# Shaping a nanobody against a gastropod fatty acid-binding protein

The target is a liver-like fatty acid-binding protein from Gastropoda.

Target sequence: MDALLGKWQVIKEETVGMEEFLKAAGLPQDVVDLYTKLDYTVSTEKEGDGYKTHIVMEGVGEQDYTWKFGEEFEYAAIDGTKPRLAITKGENDTIVESYKLADVNREWTVTRSMDGDKMVAVTASKNGQMTQKLRKV

Starting nanobody: QVQLQESGGGLVQPGGSLRLSCAASGSIFRILNTGWYRQVPGKERELVATIVAGIGFLFADSARGRFTISRGNAKNTVYLQMNNLKPEDTAVYYCWSTFSDDPGKATWGQGTQVTVSS

Backbone model:
Amino acid sequence: MDALLGKWQVIKEETVGMEEFLKAAGLPQDVVDLYTKLDYTVSTEKEGDGYKTHIVMEGVGEQDYTWKFGEEFEYAAIDGTKPRLAITKGENDTIVESYKLADVNREWTVTRSMDGDKMVAVTASKNGQMTQKLRKV
Amino acid sequence: QVQLQESGGGLVQPGGSLRLSCAASGSIFRILNTGWYRQVPGKERELVATIVAGIGFLFADSARGRFTISRGNAKNTVYLQMNNLKPEDTAVYYCWSTFSDDPGKATWGQGTQVTVSS
């Protein structure tokens, strides 16, 4: 976890599988094109005996939430949904974010790990997966 | 079978406002991804605004600052609020949606006419 603290910015040029992942979700090509241009940051810091995460999506909005490992919570997403999220430790110093939208029976995960000085974020659902890399800023 | 029905179109003066609605029927699942396109006869459809789960609201440049898109609460409804309408906004407006049970399949509505007369 300590290696994943701080502020991280997506490296859009190193994103893999995003167009295929979004098209498998039924998104029209024009919508997919808007998505591939989005820039965002994710920042995590210790707060008390837990953590605070702040996400900024350029031109869209921002959100934050506080969390502790293994304790599921609900947050208000920018898109107007209320996902439940549990963040757990995975294998080999990874963290796993498990998302649920119970009222629509939708689940996905984001697995975060270190690759050298970059963070790797793998988003997976029944539609497939995509990989993004982030640099510390 | 899931069906989408647009409503709220009509004739309006330049500078006026309209609120379009898109209502889903035939599904017990909520609208997941959704948005609005418009089409002028003889031209290709163009994106206006979209809501994408996990991301938020995105707008085409032509709509930014004048239009807003929102979800209805438990009614499987999506709204497009259009303000400061211009003659070039005249078109048939279509909604599209995916649903949580079949996210790979988009459903499209039949369209509603918006006419901005000069």

Every structure and every effect on binding described here comes from computation, not from experiment.

## CDR1 and CDR2

The first mutant, R30K in CDR1 (numbered sequentially along the chain), leaves predicted affinity about the same. Binder Arg30 touches target Asp103 and Val104 and forms a salt bridge with the aspartate. Lysine keeps only the Val104 contact, which suggests that the bridge contributes little. The starting design remains the parent sequence, the best so far and the basis for the next mutant.

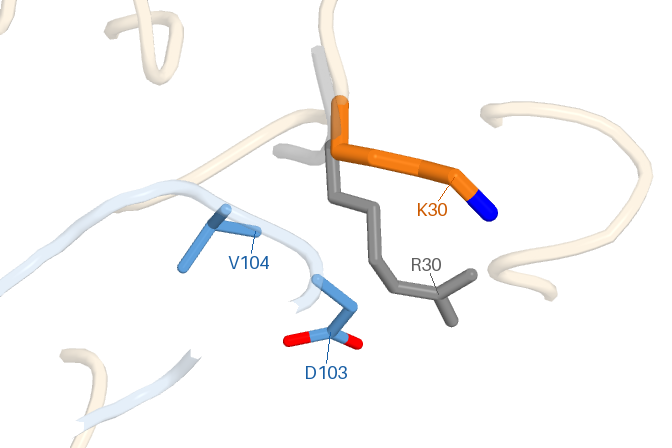
R30K beside target Asp103 and Val104, with the old side chain gray, the new one orange and target residues blue. These views use one predicted model apiece and draw its polar contacts as dashes; only those that persist from model to model count as bonds in the text.

L58F, in CDR2, makes no appreciable difference to predicted binding. Binder Leu58 rests against target Leu34, Tyr35 and Leu38, and phenylalanine also reaches Val60. This hydrophobic patch seems to accept a larger side chain without rewarding it, and leucine stays.

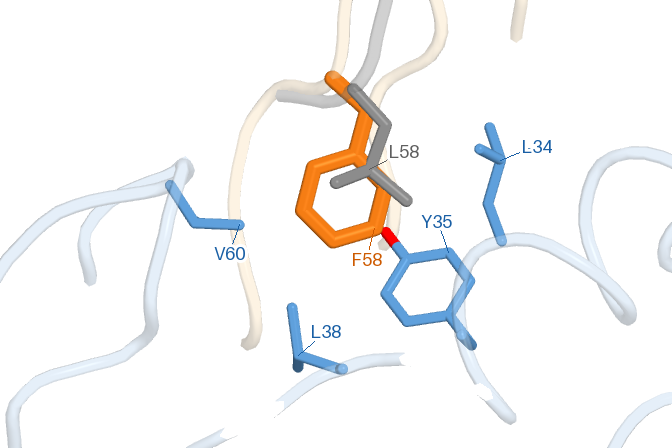
L58F among target Leu34, Tyr35, Leu38 and Val60.

The CDR2 replacement G56D is predicted to diminish binding. Binder Gly56 only grazes target Val60, Ile78 and Asp79. The mutant cannot be placed reliably, so its contacts are unknown, but a new carboxylate could crowd the site or repel Asp79. Glycine is retained.

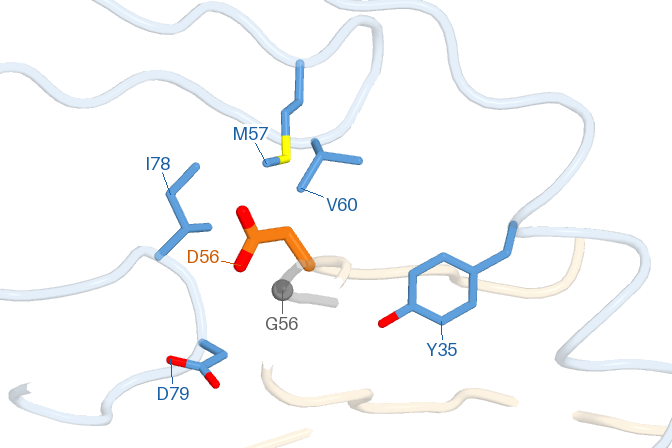
G56D laid onto the parent's pose, near target Val60, Ile78 and Asp79.

With N33D in CDR1, predicted affinity rises. Binder Asn33 touches target Leu27; aspartate preserves that contact and adds a salt bridge to target Arg106. The two side chains are nearly the same shape, so charge is the likely benefit. Binder Ala53 also gains a backbone hydrogen bond to Arg106, and binder Ile51 meets target Asp79, although some CDR3 contacts lapse. Asp33 joins the parent sequence.

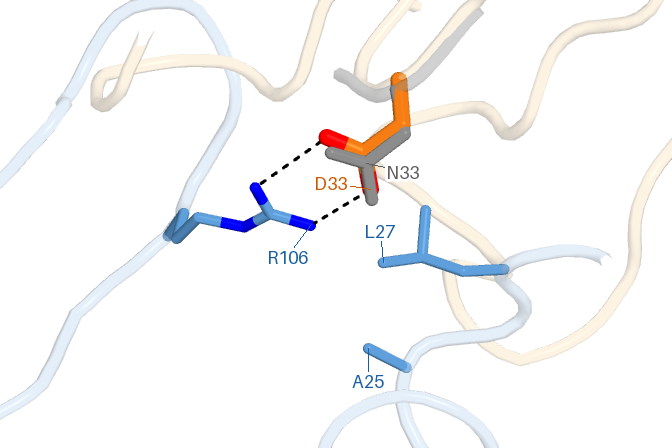
N33D with target Ala25, Leu27 and Arg106.

## Across the three loops

D33S/G56L/S100E, which alters each CDR, is predicted to destabilize the complex severely and is discarded. It removes the charge that pairs binder Asp33 with target Arg106, adds bulk at binder Gly56 near target Ile78 and Asp79, and puts an acid at the lightly engaged binder Ser100. No dependable bound structure emerges, and the blame cannot be divided among the replacements.

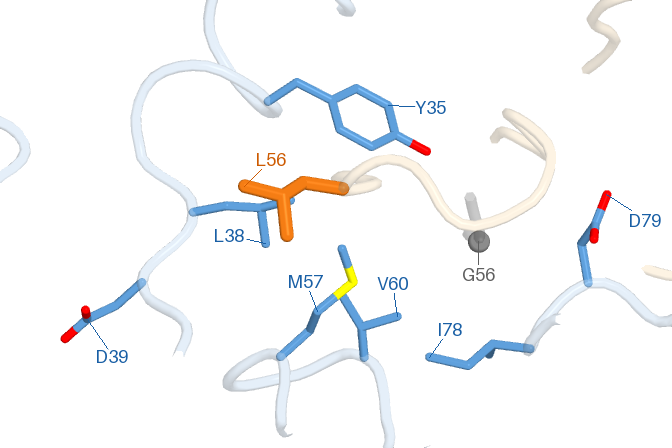
G56L superimposed on the parent's pose, near target Tyr35, Ile78 and Asp79.

Predicted affinity holds steady with S100Q in CDR3. Binder Ser100 skims target Val104 and Asn105, and the longer glutamine lies against both, while binder Ile55 loses target Met57. The fuller contact brings no evident net gain, so serine remains.

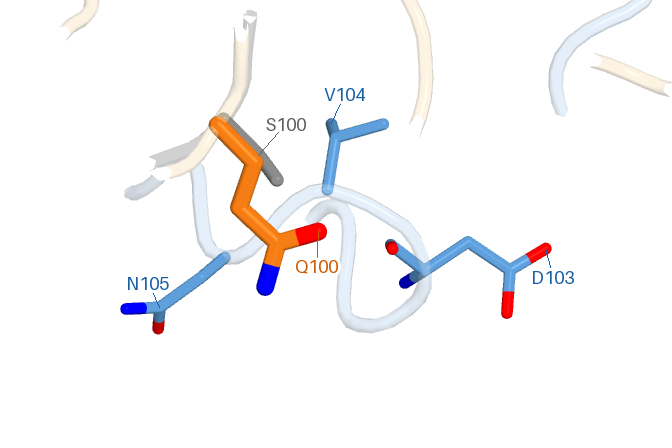
S100Q alongside target Asp103, Val104 and Asn105.

F57I, in CDR2, is predicted to boost binding. Binder Phe57 contacts target Ile78 and Asp79, whereas isoleucine keeps only Asp79, and other contacts with target Leu34 and Met57 drop away. These losses do not explain the gain; perhaps the smaller, branched side chain lets the loop settle more comfortably. Ile57 is carried forward.

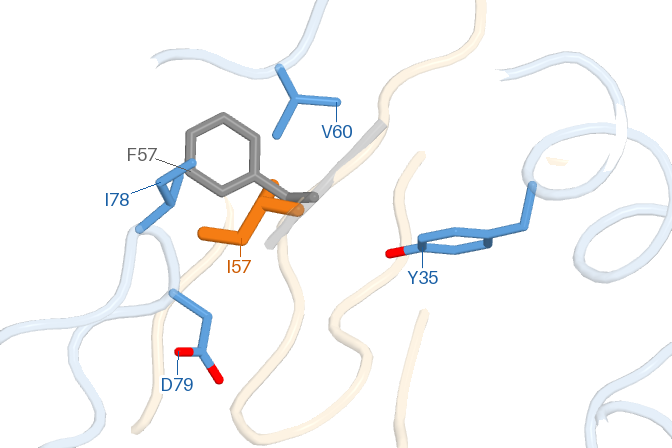
F57I near target Tyr35, Val60, Ile78 and Asp79.

The nearby replacement I55F is neutral for predicted binding. Either side chain lies against target Trp108. Binder Leu47 regains target Leu34, but binder Gly54 loses a backbone hydrogen bond to target Thr81 and binder Leu58 leaves target Leu38. The changes may offset one another, and the parent keeps Ile55.

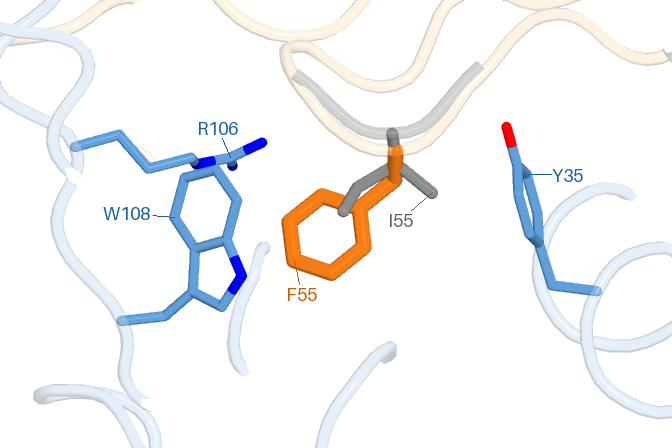
I55F with target Tyr35, Arg106 and Trp108.

## Around target Gly26, Leu27 and Pro28

The CDR3 mutant T98I is a poorer predicted binder. Binder Thr98 touches target Gly26; isoleucine adds target Leu27, while binder Leu58 loses target Leu38. Trading a hydroxyl for more hydrocarbon may disturb the fit against this loop, even though the residue itself touches more of it. Threonine stays.

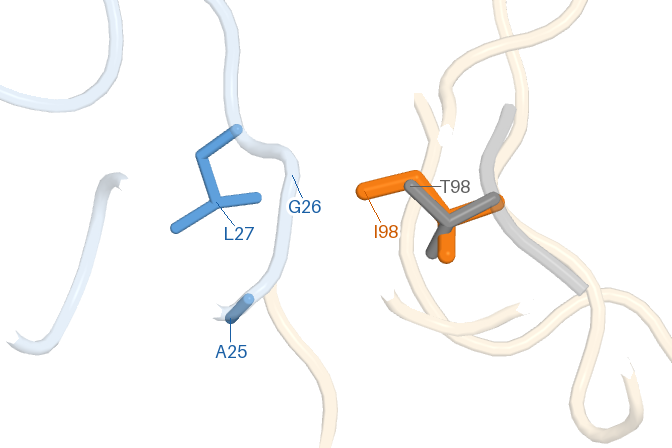
T98I against target Ala25, Gly26 and Leu27.

With D33P in CDR1, predicted affinity falls sharply. Proline still touches target Leu27 but cannot form the salt bridge to target Arg106, and neighbouring binder Leu32 loses that arginine too. The result supports a role for the negative charge, though proline's rigid backbone could also distort the loop. Asp33 is kept.

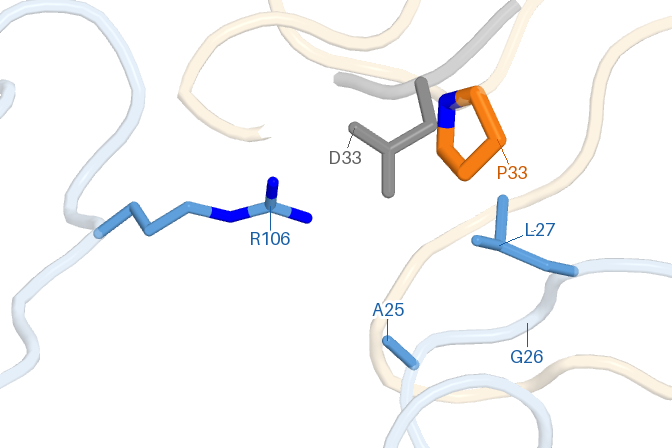
D33P beside target Gly26, Leu27 and Arg106.

W96I, in CDR3, is predicted to bind worse. The broad indole of binder Trp96 covers target Leu27, Pro28 and Val31, whereas isoleucine makes no lasting contact. Binder Tyr37 also loses Pro28. Isoleucine is probably too short to reach this nonpolar surface, and new contacts from binder Arg71 to target Asp79 and Gly80 do not compensate. Tryptophan remains.

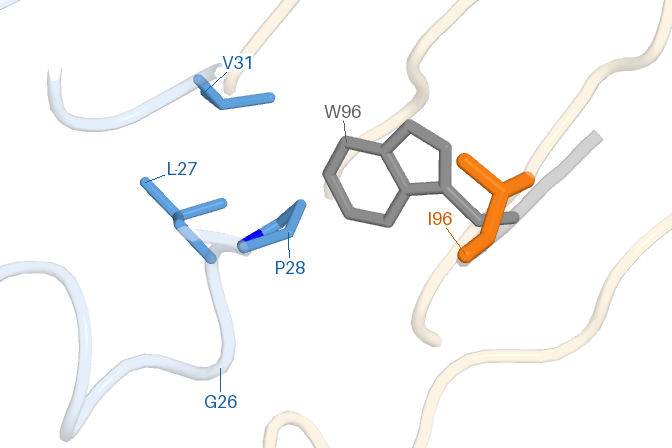
W96I facing target Leu27, Pro28 and Val31.

## CDR2 and the surroundings of target Tyr35

G56Y/L58V/W96V is predicted to diminish binding greatly and is not adopted. Binder Tyr56 keeps glycine's backbone hydrogen bond to target Tyr35 and adds contacts with Tyr35, Leu38 and Met57. Binder Val58, however, no longer reaches target Val60, and binder Val96 gives up the tryptophan's contacts. The loss at position 96 echoes W96I, but the other replacements may add to the damage.

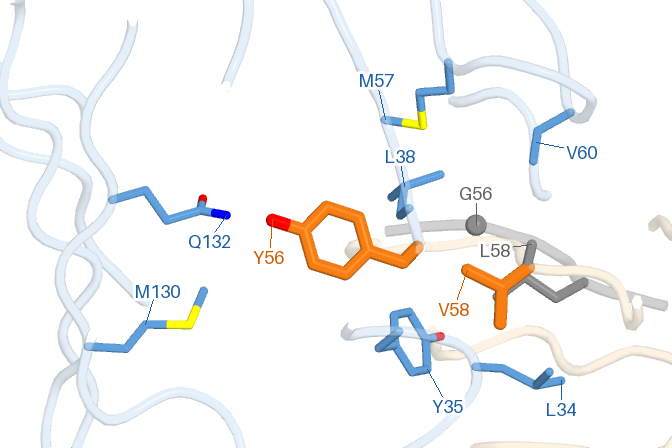
L58V and G56Y among target Leu34, Tyr35, Leu38, Met57 and Val60.

L32A/I55F/L58A is predicted to stabilize the complex. In CDR1, binder Ala32 keeps target Val104 but releases Arg106. Binder Phe55 leaves the isoleucine's partner, target Trp108, and only brushes Tyr35, Met57 and Asp79. Binder Ala58 holds target Leu34 and Tyr35 while losing Leu38 and Val60.

Meanwhile, binder Val52 gains a backbone hydrogen bond to target Tyr35, and binder Ile57 meets target Val60. Trimming the leucines may let CDR2 seat differently. I55F alone is neutral and neither alanine is tested separately, so credit belongs to the combination. All three enter the parent sequence.

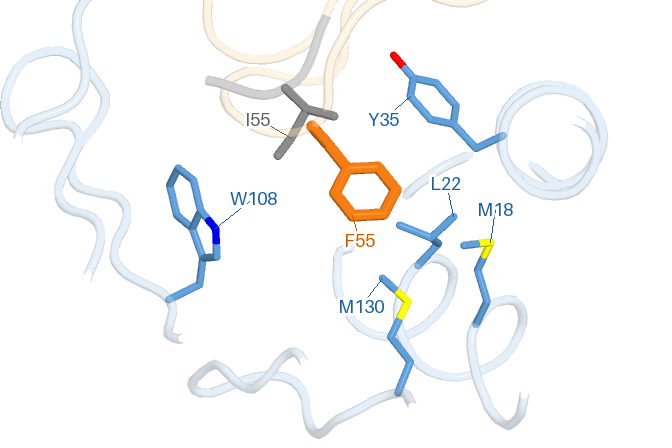
I55F near target Met18, Leu22, Tyr35 and Trp108.

A32S/G54N/F55L yields a much poorer predicted binder. Binder Ser32 exchanges contact with target Val104 for a hydrogen bond to Arg106, binder Asn54 touches target Trp108, and binder Leu55 meets target Leu22 and Tyr35. Yet the backbone hydrogen bonds from binder positions 53 and 54 to target Arg106 and Asp79, respectively, disappear. They may matter more than the new side-chain contacts. The parent is unchanged.

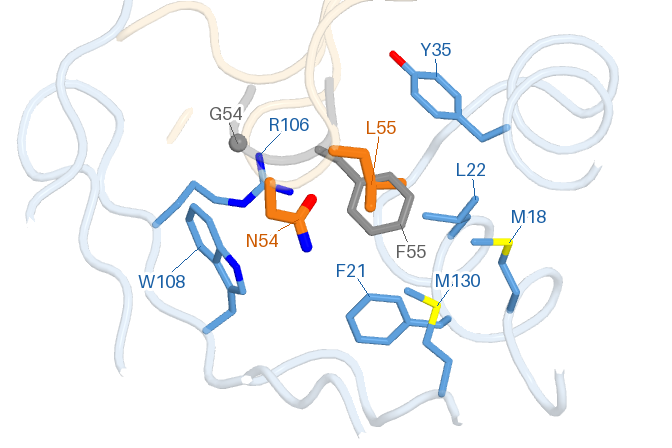
F55L and G54N with target Leu22, Tyr35, Arg106 and Trp108.

For D33I/F55P, predicted affinity falls steeply. Binder Ile33 touches target Leu27 and Arg106 but offers the arginine no countercharge. Binder Pro55 shifts to target Phe21, Trp108 and Thr123, while target Tyr35 loses its contact with binder Thr50 and its hydrogen bond with binder Val52. Both the missing salt bridge and a reshaped CDR2 are plausible causes, and neither replacement is kept.

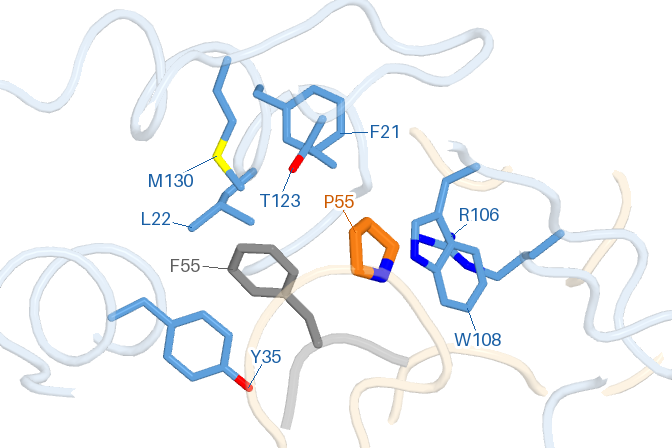
F55P near target Phe21, Tyr35, Trp108 and Thr123.

V52A/G104N, spanning CDR2 and CDR3, is predicted to bind better. Binder Ala52 gives up target Leu27 but retains its contact and backbone hydrogen bond with target Tyr35. Binder Phe55 now reaches target Ala25 and Leu27, possibly using room that valine vacates, and binder Ala53 gains target Val104. Binder Asn104 just grazes target Gly26, where glycine has no stable contact. The contacts point toward position 52, but no mutant isolates it. Both replacements pass into the parent sequence.

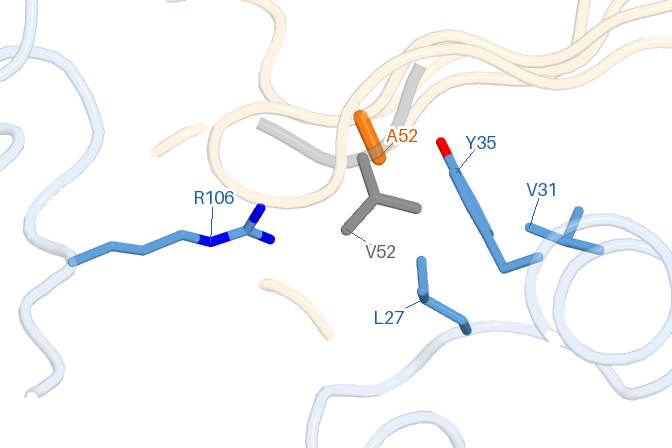
V52A among target Leu27, Val31, Tyr35 and Arg106.

G54V/G56Y/A58Y is predicted to destabilize the complex markedly. Binder Val54 still has a backbone hydrogen bond to target Asp79 and adds Trp108. Binder Tyr56 touches target Leu34, Tyr35 and Val60 but loses glycine's backbone hydrogen bonds to Tyr35 and Asp79. Of alanine's partners, binder Tyr58 retains only target Leu34. Together, the larger side chains probably hinder the loop's close approach, and the parent stands.

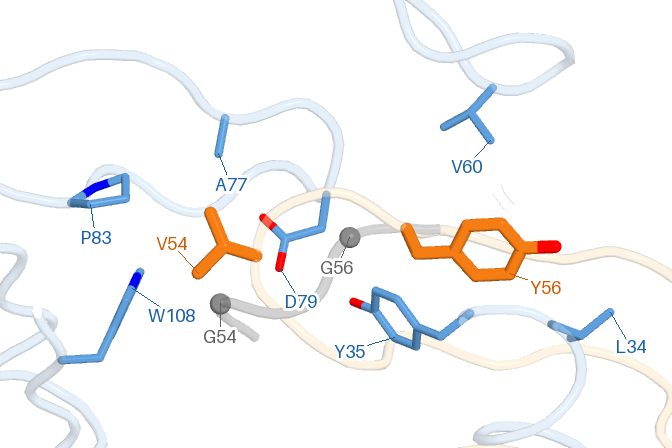
G56Y and G54V beside target Leu34, Tyr35, Val60, Asp79 and Trp108.

A53K/F55Q/P103M is predicted to bind far worse and is set aside. In the parent, binder Ala53 engages target Val104 and Arg106, binder Phe55 nestles among target Leu22, Ala25, Leu27 and Tyr35, and CDR3 Pro103 makes only glancing contact. The mutant has no reliable placement. Lysine may repel Arg106 and polar glutamine may suit the hydrophobic site poorly, but both explanations are conjecture.

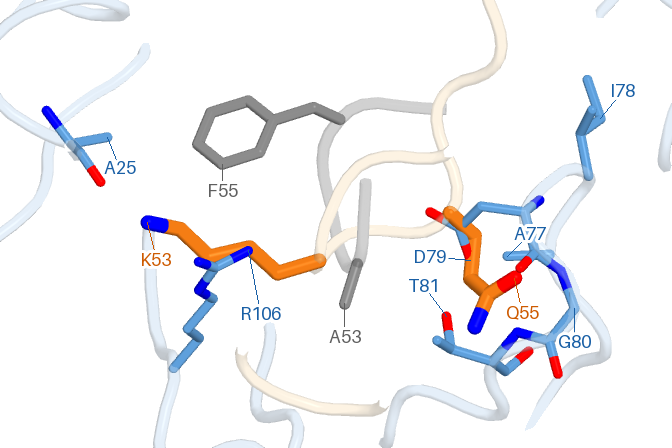
F55Q and A53K laid onto the parent's pose, near target Ala25, Asp79 and Arg106.

## The whole interface

The best design carries L32A/N33D/V52A/I55F/F57I/L58A/G104N. It is a far better predicted binder than the starting nanobody, and its interface is modelled with confidence.

Final sequence: QVQLQESGGGLVQPGGSLRLSCAASGSIFRIADTGWYRQVPGKERELVATIAAGFGIAFADSARGRFTISRGNAKNTVYLQMNNLKPEDTAVYYCWSTFSDDPNKATWGQGTQVTVSS

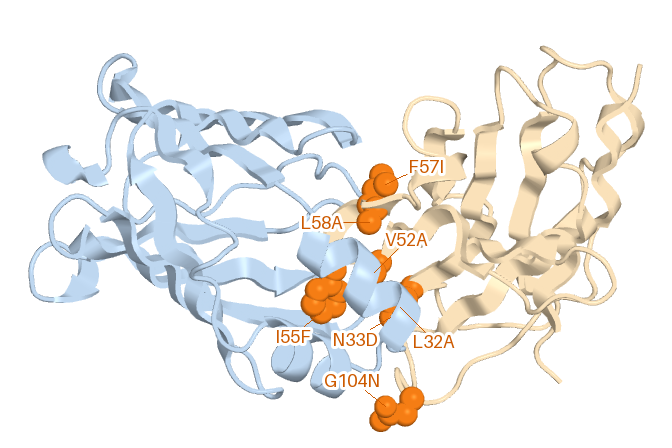
The final complex, with the target pale blue, the binder pale orange and side chains that differ from the start as orange spheres.

The predictions favor aspartate at binder position 33, opposite target Arg106, and a large aromatic side chain at binder position 96, reaching target Pro28. They prefer isoleucine to phenylalanine at binder position 57, and threonine to isoleucine at 98. The framework adds untested support: binder Tyr37 and Leu47 meet the target helix bearing Asp30, while binder Arg71 and Asn73 hydrogen-bond to the backbone of target Asp79 and Gly80.

In CDR2, the favored pattern is mostly small residues: alanine at 52, 53 and 58 and glycine at 54 and 56, with the loop's backbone hydrogen-bonding to target Tyr35, Asp79 and Arg106. In that setting, binder Phe55 supplies a hydrophobic ring beside target Leu22, Ala25, Leu27 and Tyr35. Much of this pattern comes from combined replacements, so it is best read as a set.

The predictions disfavor losing the acid at binder position 33, shrinking Trp96, placing an acid at 56, or loading the small CDR2 positions with several bulky side chains. Against this target, a close backbone fit and a well-placed charge appear to count for more than added side-chain contact.